Designing an antibody Fv against a SarA/Rot family regulator

A surface crowded with lysines, arginines and carboxylates poses a chemical problem: its charges are comfortable in water, and a binder must repay the cost of burying them without placing like charges together. The site considered here, on a SarA/Rot family transcriptional regulator from Mammaliicoccus sciuri, mixed such groups with a few hydrophobic side chains across helices, strands and loops.

Target sequence: MNINEILDYETRRINIEKHLLLTEDISYQELMILNIIKNYESDIVNMKNLRSEALSYGLDYQKSITSLFKKGYFLKRRCEKDERKVEIYKVDYQKINNKIKVLEQLVNEK

Starting Fv: VH: EVKLEESGGGLVQPGGSMKLSCAASGFTFSSTGMDWVRQSPEKGLEWVAEISSSSSGNAIHYAESVKGRFTVSRDDSKSSVYLQMNSLRAEDTGIYYCSGPTGDYWGQGTLVTVSA VL: QVVLTQSPGIMSASPGEKVTITCSASSSVEYMYWFQQKPGTSPKLWIYSTDELASGVPARFRGSGSGTSYSLTISRMEAEDAATYYCQQHWEPPPTFGGGTKLEIK

Structure prediction before any mutation:
């Protein structure tokens, strides 16, 4: 891949990001975090594991988690075995899948 | 559209048994934890039990008031959750609801009356 | 377990009045949910994540609070707002509900 192909990719990504914010009220980073959550295929998600995986992709997980919680994608609760730990639960997979489908449609368009 | 439909309620004597069912549709049931909540005039709304998704290992928790007497289970092939109630007491009388994936869906409820 | 105490237990308000219902927690929680219930119907999610209105909830409703003190406010009472309102916490297992506040129209 040469530098011009890299620039074309970055231009496409930026345009998709703008479209998602304007029409779907979701940021690119938020959607990437929702995809990580989706791939656990679980209604209970460990915050430490999610943080670690988000950081490995360079994502700003803290702000995104707060925003996604406020938007109703999941709940947060204290863990029963350790009250100092927090977990994500009651994940709304239908809501997540609907948003991921919009991204996939945008990516597959010319 | 999300739909939850409880069934199986009715009149039962103290010490008796009853099994409630909740049929679910409109979401990915196998990835979703489910709750039972009951309501009575004297106690109001009371959380009864939860069962996590199959992918979370079907973890089960009960309210202290029903522990040892009630058993929750799920059958993903039928998109259904069940509540087996044994050793019923008068204070178990109430409307029993199942609750779905986001907390904003409740079934219509099924009435359980425990009376001599 | 977190005990939620709602105040008042029952109240009346005239059309156009400001209404405030409180929910006090026995220990700190990070957020609060509110449900509305009318006779013969299931509870409906009304306010989630402390201050977010559920779909279809009129803008005259507001949720607020933090820690151990939460409230639901109606800026201008309307007849259709007469119902019982319950707070619920999910933060500290097990989930618990308040005892409810019955709001009547004068």
């Amino acid at each position: 891949m040469n530098i011009n192909e890299i620039l074309d990719y970055e231009t496409r990504r930026i345009n998709i990001e703008k479209h998602l914010l304007l029409t779907e009220d979701i940021s690119y980073q938020e959607l990437m975090i929702l995809n990580i959550i989706k791939n656990y295929e679980s209604d209970i998600v460990n915050m430490k594991n999610l943080r670690s995986e988000a950081l490995s992709y360079g994502l700003d997980y803290q702000k995104s988690i707060t925003s996604l919680f406020k938007k109703g994608y999941f709940l947060k609760r204290r863990c029963e075995k350790d009250e100092r730990k927090v977990e994500i639960y009651k994940v709304d997979y239908q809501k997540i899948n609907n948003k991921i489908k919009v991204l996939e449609q945008l990516v597959n368009e010319k | 559209e999300v739909k939850l439909e409880e069934s199986g309620g009715g009149l039962v004597q103290p010490g008796g048994s009853m099994k409630l069912s909740c049929a679910a549709s409109g979401f990915t049931f196998s990835s979703t934890g489910m709750d039972w909540v009951r309501q009575s005039p004297e106690k109001g709304l009371e959380w009864v039990a939860e069962i996590s998704s199959s992918s979370s290992g079907n973890a089960i928790h009960y309210a202290e008031s029903v522990k040892g007497r009630f058993t929750v289970s799920r059958d993903d092939s039928k998109s259904s959750v069940y509540l087996q109630m044994n050793s019923l007491r008068a204070e178990d009388t109430g409307i029993y609801y199942c609750s779905g994936p986001t907390g904003d869906y409740w079934g219509q409820g099924t009435l359980v009356t425990v009376s001599a | 377990q977190v005990v939620l105490t709602q105040s008042p237990g029952i109240m009346s308000a005239s059309p156009g009045e400001k209404v405030t219902i409180t929910c006090s927690a026995s220990s700190s929680v990070e957020y609060m949910y509110w449900f509305q219930q009318k006779p013969g119907t299931s509870p409906k999610l009304w306010i989630y994540s402390t201050d977010e209105l559920a779909s279809g909830v009129p803008a005259r409703f507001r949720g607020s609070g933090s820690g151990t003190s939460y409230s639901l406010t109606i800026s201008r009472m309307e007849a259709e707002d007469a119902a019982t309102y319950y707070c619920q916490q999910h933060w500290e297992p097990p989930p618990t509900f308040g005892g409810g506040t019955k709001l009547e129209i004068k």

Every structure and every effect on binding below came from computation, not experiment. Binder residues carry H: or L: for the heavy or light chain, target residues carry no prefix, and numbering runs sequentially along each chain. The starting Fv was the first running best.

Trial 1. For this binder, L:Y31D with L:P93R was predicted to be about binding-neutral, and neither was kept. L:Asp31 still lay against Phe69 but lacked the tyrosine's hydrogen bond to the Lys76 backbone. L:Arg93 gained a salt bridge to Glu87 while bringing positive charge near Arg77, so gains and losses may have cancelled.

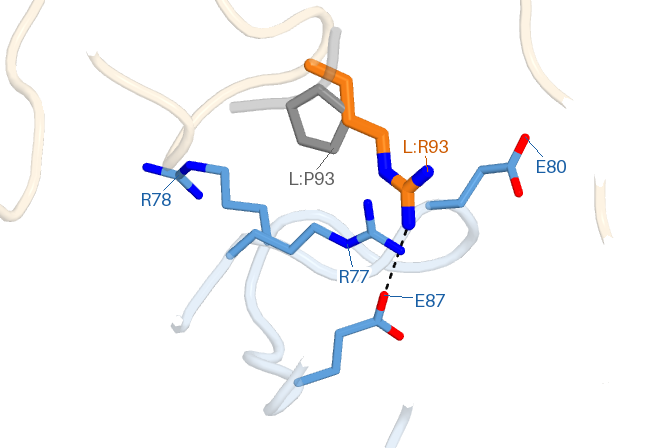
L:P93R beside Arg77, Glu80 and Glu87, with the old side chain gray, the new one orange and target residues blue. These views use one predicted model apiece and draw its polar contacts as dashes; the description keeps to bonds found in a majority of the models.

Trial 2. Basically, H:G33R with H:S52N pushed predicted binding far downward. The H:Gly33 backbone had hydrogen-bonded to Asp43, and H:Ser52 had grazed Asp43 and Ile44. The variant could not be placed reliably, so crowding by the long arginine remained only a possibility.

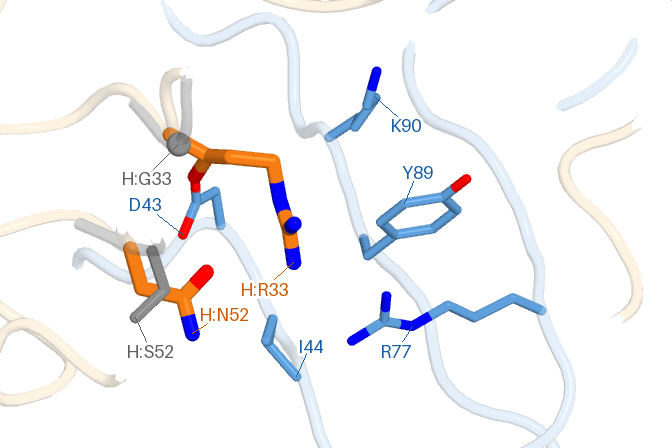
H:G33R and H:S52N near Asp43, Ile44 and Lys90.

Trial 3. The predicted affinity conferred by H:G26E with L:Y31D trailed that of the running best. H:Glu26, like the glycine, only brushed Gln94. L:Asp31 again gave up the hydrogen bond to the Lys76 backbone, a plausible cost that a new salt bridge from L:Glu30 to Lys76 apparently did not repay.

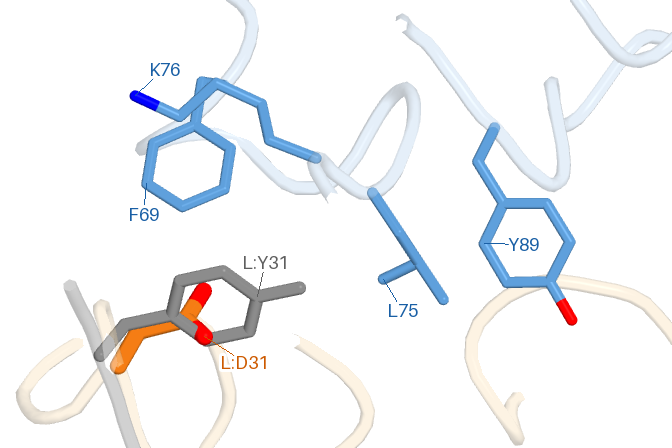
L:Y31D beside Phe69, Leu75 and Lys76.

Trial 4. For this binder, H:S31R with L:S49F was predicted to hinder binding severely. H:Ser31 had rested against Tyr93, while L:Ser49 had nestled against Phe69 and Lys70, hydrogen-bonding to the Phe69 backbone. No dependable complex emerged; either larger side chain may have lacked room.

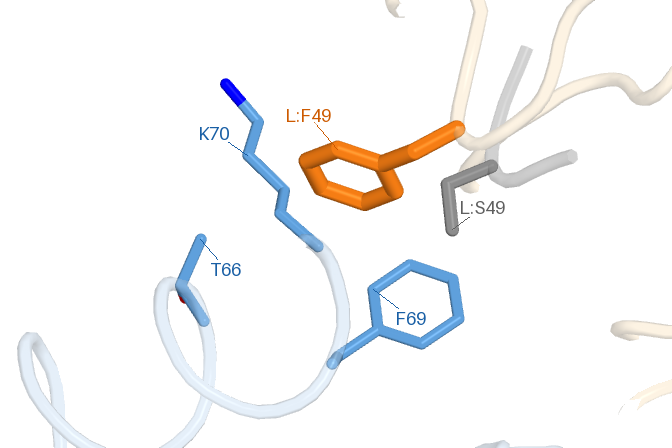
L:S49F beside Thr66, Phe69 and Lys70.

Trial 5. H:G33N with L:W91Y moved predicted binding basically nowhere, and the starting design stood. H:Asn33 lost the backbone hydrogen bond to Asp43. L:Tyr91 no longer reached Lys76 but retained the tryptophan's contacts with Arg77, Arg78 and Val86 and its backbone pairing with Arg78, suggesting that a smaller ring sufficed.

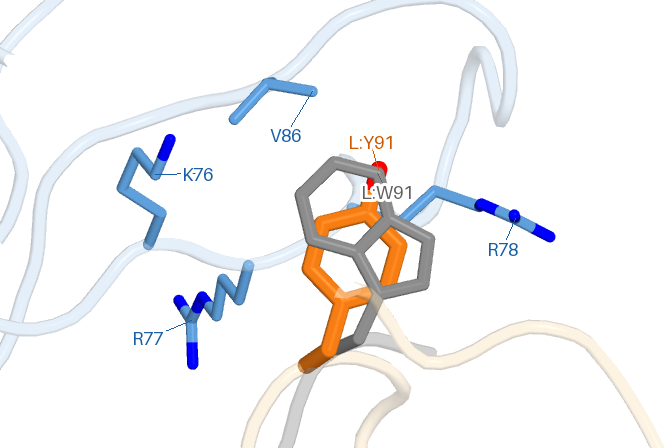
L:W91Y among Lys76, Arg77, Arg78 and Val86.

Trial 6. The computed affinity conferred by H:S56Y with L:Y48E fell far behind that of the running best. H:Ser56 had hydrogen-bonded to Ser42 and Asp43 in a target loop, and the framework residue L:Tyr48 had leaned on Lys71. Without a trustworthy model of the complex, the new contacts were unknown.

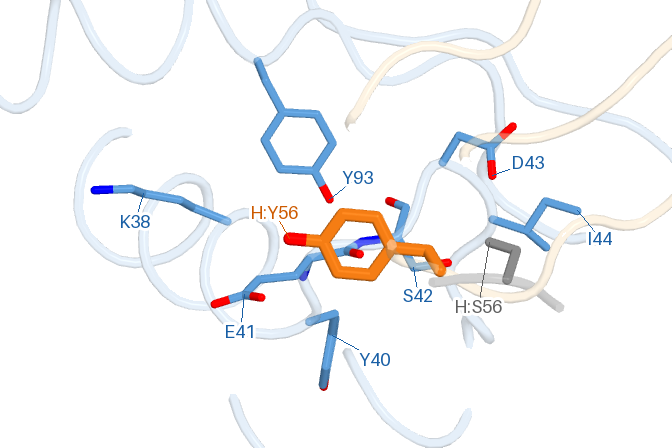
H:S56Y, laid onto the earlier design's pose, near Glu41, Ser42 and Asp43.

Trial 7. For this binder, H:S56W with H:P101D was expected to hinder binding greatly. The substitutions removed the serine hydroxyl beside Ser42 and Asp43, along with a proline that had only skimmed Lys90 and Val91 but may have shaped CDR-H3. The binder's placement was again too uncertain to reveal a cause.

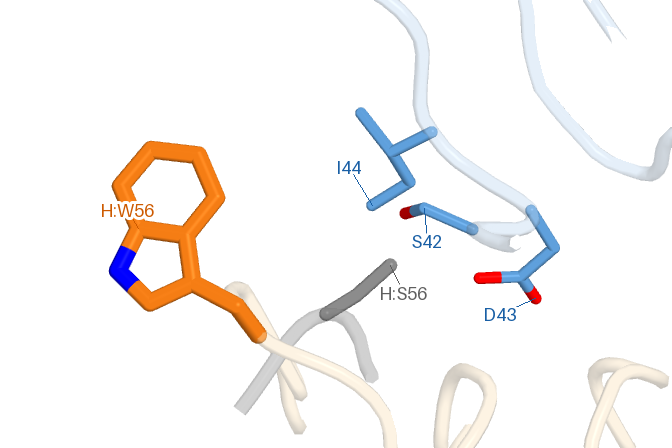
H:S56W beside Ser42, Asp43 and Ile44.

Trial 8. Basically, H:S56W with L:Y48E drove modelled binding sharply downward. H:Trp56 lay against Glu41, Ser42 and Tyr93 without the serine's hydrogen bonds, and L:Glu48 lost the tyrosine's contact with Lys71. Bulk may have been a poor exchange for polar bonds to this loop, although neither substitution was tested alone.

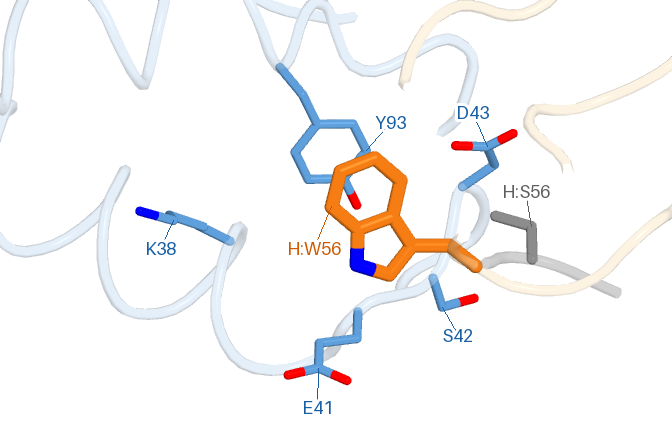
H:S56W near Glu41, Ser42 and Tyr93, with the old binder laid onto the new pose.

Trial 9. The predicted affinity conferred by L:W91Y with L:P93Q roughly equalled that of the running best, which stayed in place. L:Tyr91 again preserved most of the tryptophan's contacts. L:Gln93 remained against Arg77 and added a hydrogen bond to the Arg78 backbone, with no evident net benefit.

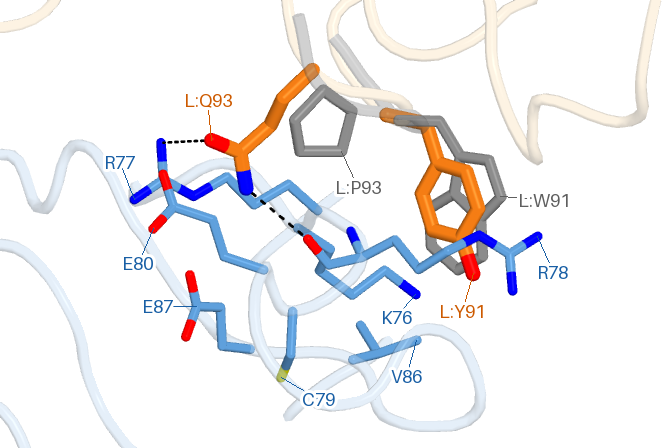
L:W91Y and L:P93Q beside Arg77, Arg78 and Val86.

Trial 10. For this binder, L:W91Y with L:P95E was predicted to help binding, and both entered the running best. L:Pro95 in CDR-L3 had made no lasting target contact, whereas L:Glu95 formed a salt bridge with Lys90, already a partner of H:Asp35. L:Tyr91 behaved as it had in two neutral trials, making the new charge pair the likelier explanation, though it was not isolated.

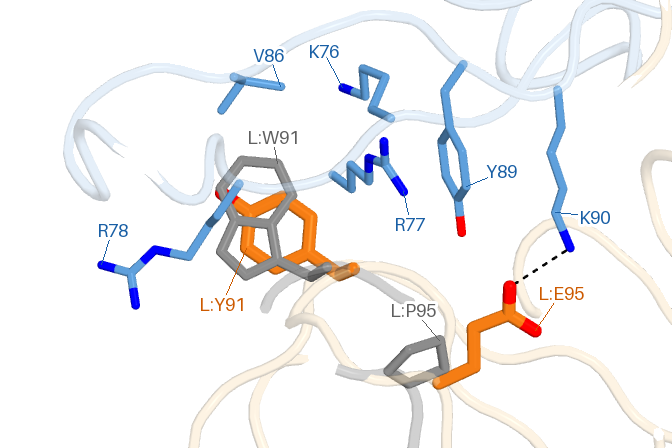
L:W91Y and L:P95E with Arg78, Val86, Tyr89 and Lys90.

Trial 11. H:S53Y with L:P93W left predicted binding basically where it was, and neither was carried forward. H:Tyr53 exchanged a side-chain hydrogen bond to Asp43 for contact with Glu41 and Ser42, while still holding Asp43 through its backbone. L:Trp93 covered Arg77 and Glu80 instead of Arg77 and Arg78. Both positions seemed to have room for a large ring.

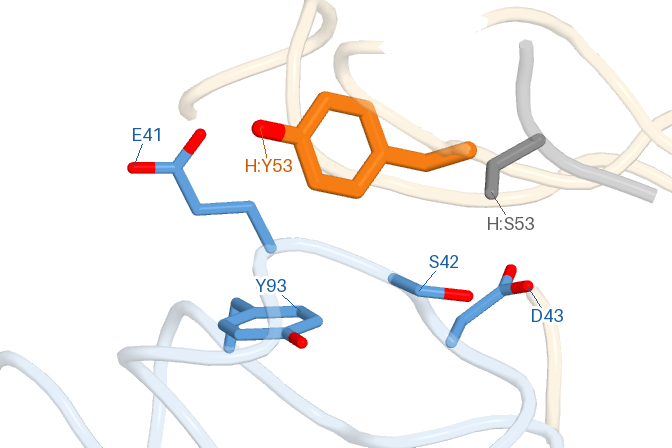
H:S53Y beside Glu41, Ser42 and Asp43.

Trial 12. The modelled affinity conferred by L:E92S with L:E95K trailed that of the running best. L:Ser92 lost the salt bridge to Arg78. L:Lys95 hydrogen-bonded to Tyr89 but set a positive charge beside Lys90, where glutamate had supplied a negative one. Poorer charge matching along this basic stretch was the natural inference.

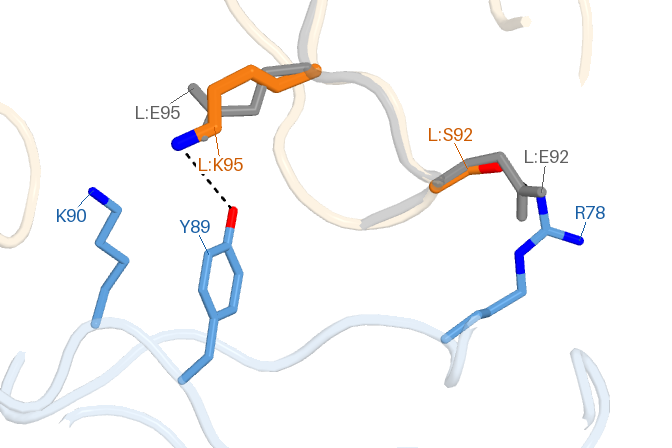
L:E92S and L:E95K beside Arg78, Tyr89 and Lys90.

Trial 13. For this binder, L:H90N with L:E92Y was computed to hinder binding. L:Asn90 kept the contact with Leu75 and a backbone hydrogen bond to Tyr89, but no longer packed against that tyrosine. L:Tyr92 lay along Arg78 without the glutamate's salt bridge. Either loss could have mattered.

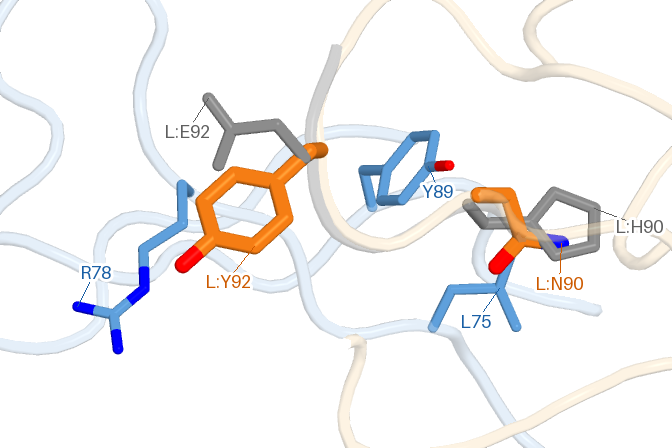
L:H90N and L:E92Y with Leu75, Arg78 and Tyr89.

Trial 14. Basically, H:E50D with L:D51N pushed expected binding neither up nor down, so the running best stood. The shorter H:Asp50 lost the salt bridge to Arg77, and L:Asn51 replaced a salt bridge to Lys70 with a hydrogen bond. These charge pairs therefore appeared dispensable.

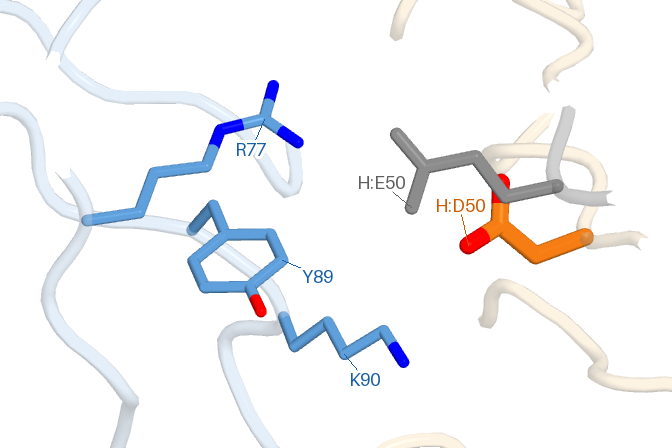
H:E50D near Arg77, Tyr89 and Lys90.

Trial 15. The predicted affinity conferred by L:Y31D with L:H90N lagged far behind that of the running best. L:Asp31 kept Phe69 but lost Leu75 and the hydrogen bond to the Lys76 backbone, while L:Asn90 again gave up packing against Tyr89. Removing both rings probably left this partly hydrophobic patch poorly covered.

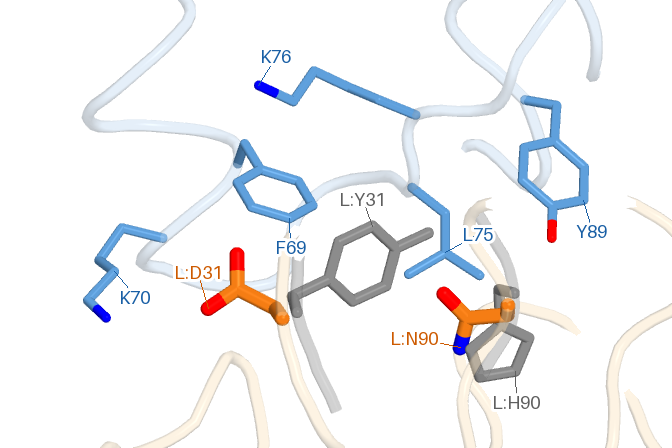
L:Y31D and L:H90N around Phe69, Leu75, Lys76 and Tyr89.

Trial 16. For this binder, H:S30Y with H:S55D was predicted to help binding, and both joined the running best. H:Tyr30, like the serine, made no persistent contact. H:Asp55 traded a hydrogen bond to the Glu41 backbone for contact with Tyr93. Nearby, H:Thr28 and H:Ser31 settled against Gln94, while H:Ser53 lost its hydrogen bonds to Asp43 and H:Glu50 its salt bridge to Arg77. This mixed exchange did not clearly explain the gain.

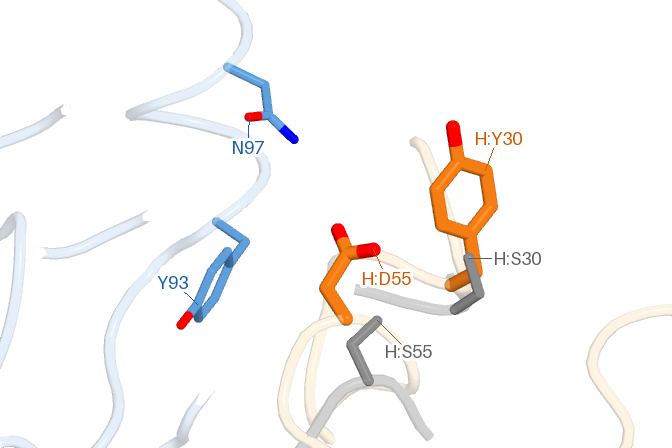
H:S30Y and H:S55D with Tyr93 and Asn97, the old binder laid onto the new pose.

Trial 17. Basically, H:S31N with L:D51W pushed computed binding downward. H:Asn31 stayed against Tyr93 but touched Glu41 instead of Gln94, which H:Thr28 also released. L:Trp51 merely grazed Lys70. Since asparagine had been tolerated there, losing all polar bonding from this position, or the hold on Gln94, seemed a likelier cause than losing the charge alone.

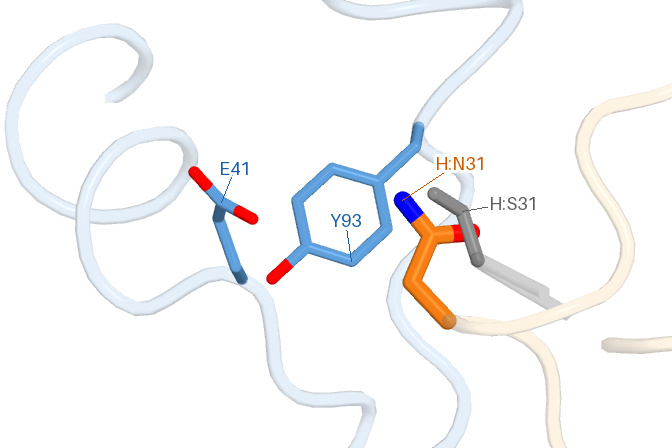
H:S31N near Glu41 and Tyr93, with the old binder laid onto the new pose.

The best design overall came from trial 16 and carried H:S30Y, H:S55D, L:W91Y and L:P95E. It was predicted to bind better than the starting Fv, with moderate confidence in the modelled interface.

Final Fv: VH: EVKLEESGGGLVQPGGSMKLSCAASGFTFYSTGMDWVRQSPEKGLEWVAEISSSDSGNAIHYAESVKGRFTVSRDDSKSSVYLQMNSLRAEDTGIYYCSGPTGDYWGQGTLVTVSA VL: QVVLTQSPGIMSASPGEKVTITCSASSSVEYMYWFQQKPGTSPKLWIYSTDELASGVPARFRGSGSGTSYSLTISRMEAEDAATYYCQQHYEPPETFGGGTKLEIK

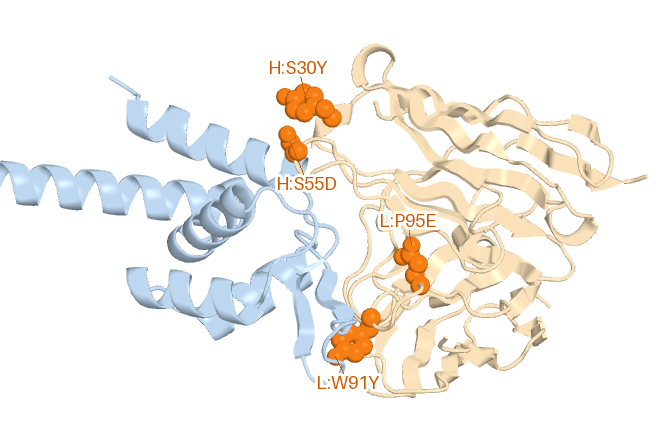
The final complex, with the target pale blue, the binder pale orange and side chains that differ from the start as orange spheres.

The predictions favored acids facing particular basic residues: L:Glu95, alongside H:Asp35, at Lys90, and L:Glu92 at Arg78. They also favored the rings of L:Tyr31 and L:His90 over the patch around Leu75, and accepted either tyrosine or tryptophan at L:91 against Arg77, Arg78 and Val86. In the heavy chain, they preferred H:Tyr30 and H:Asp55 as a pair, with the surrounding loops meeting Tyr93 and Gln94. Position L:93 tolerated varied side chains, and L:51 accepted either aspartate or asparagine as a polar partner for Lys70.

Because substitutions came in pairs, the cautions remained inferences. The predictions favored keeping small residues at H:31, H:56 and L:49 and tyrosine at L:48, and avoiding arginine at H:33, positive charge beside Lys90, and short polar side chains in place of the rings around Leu75.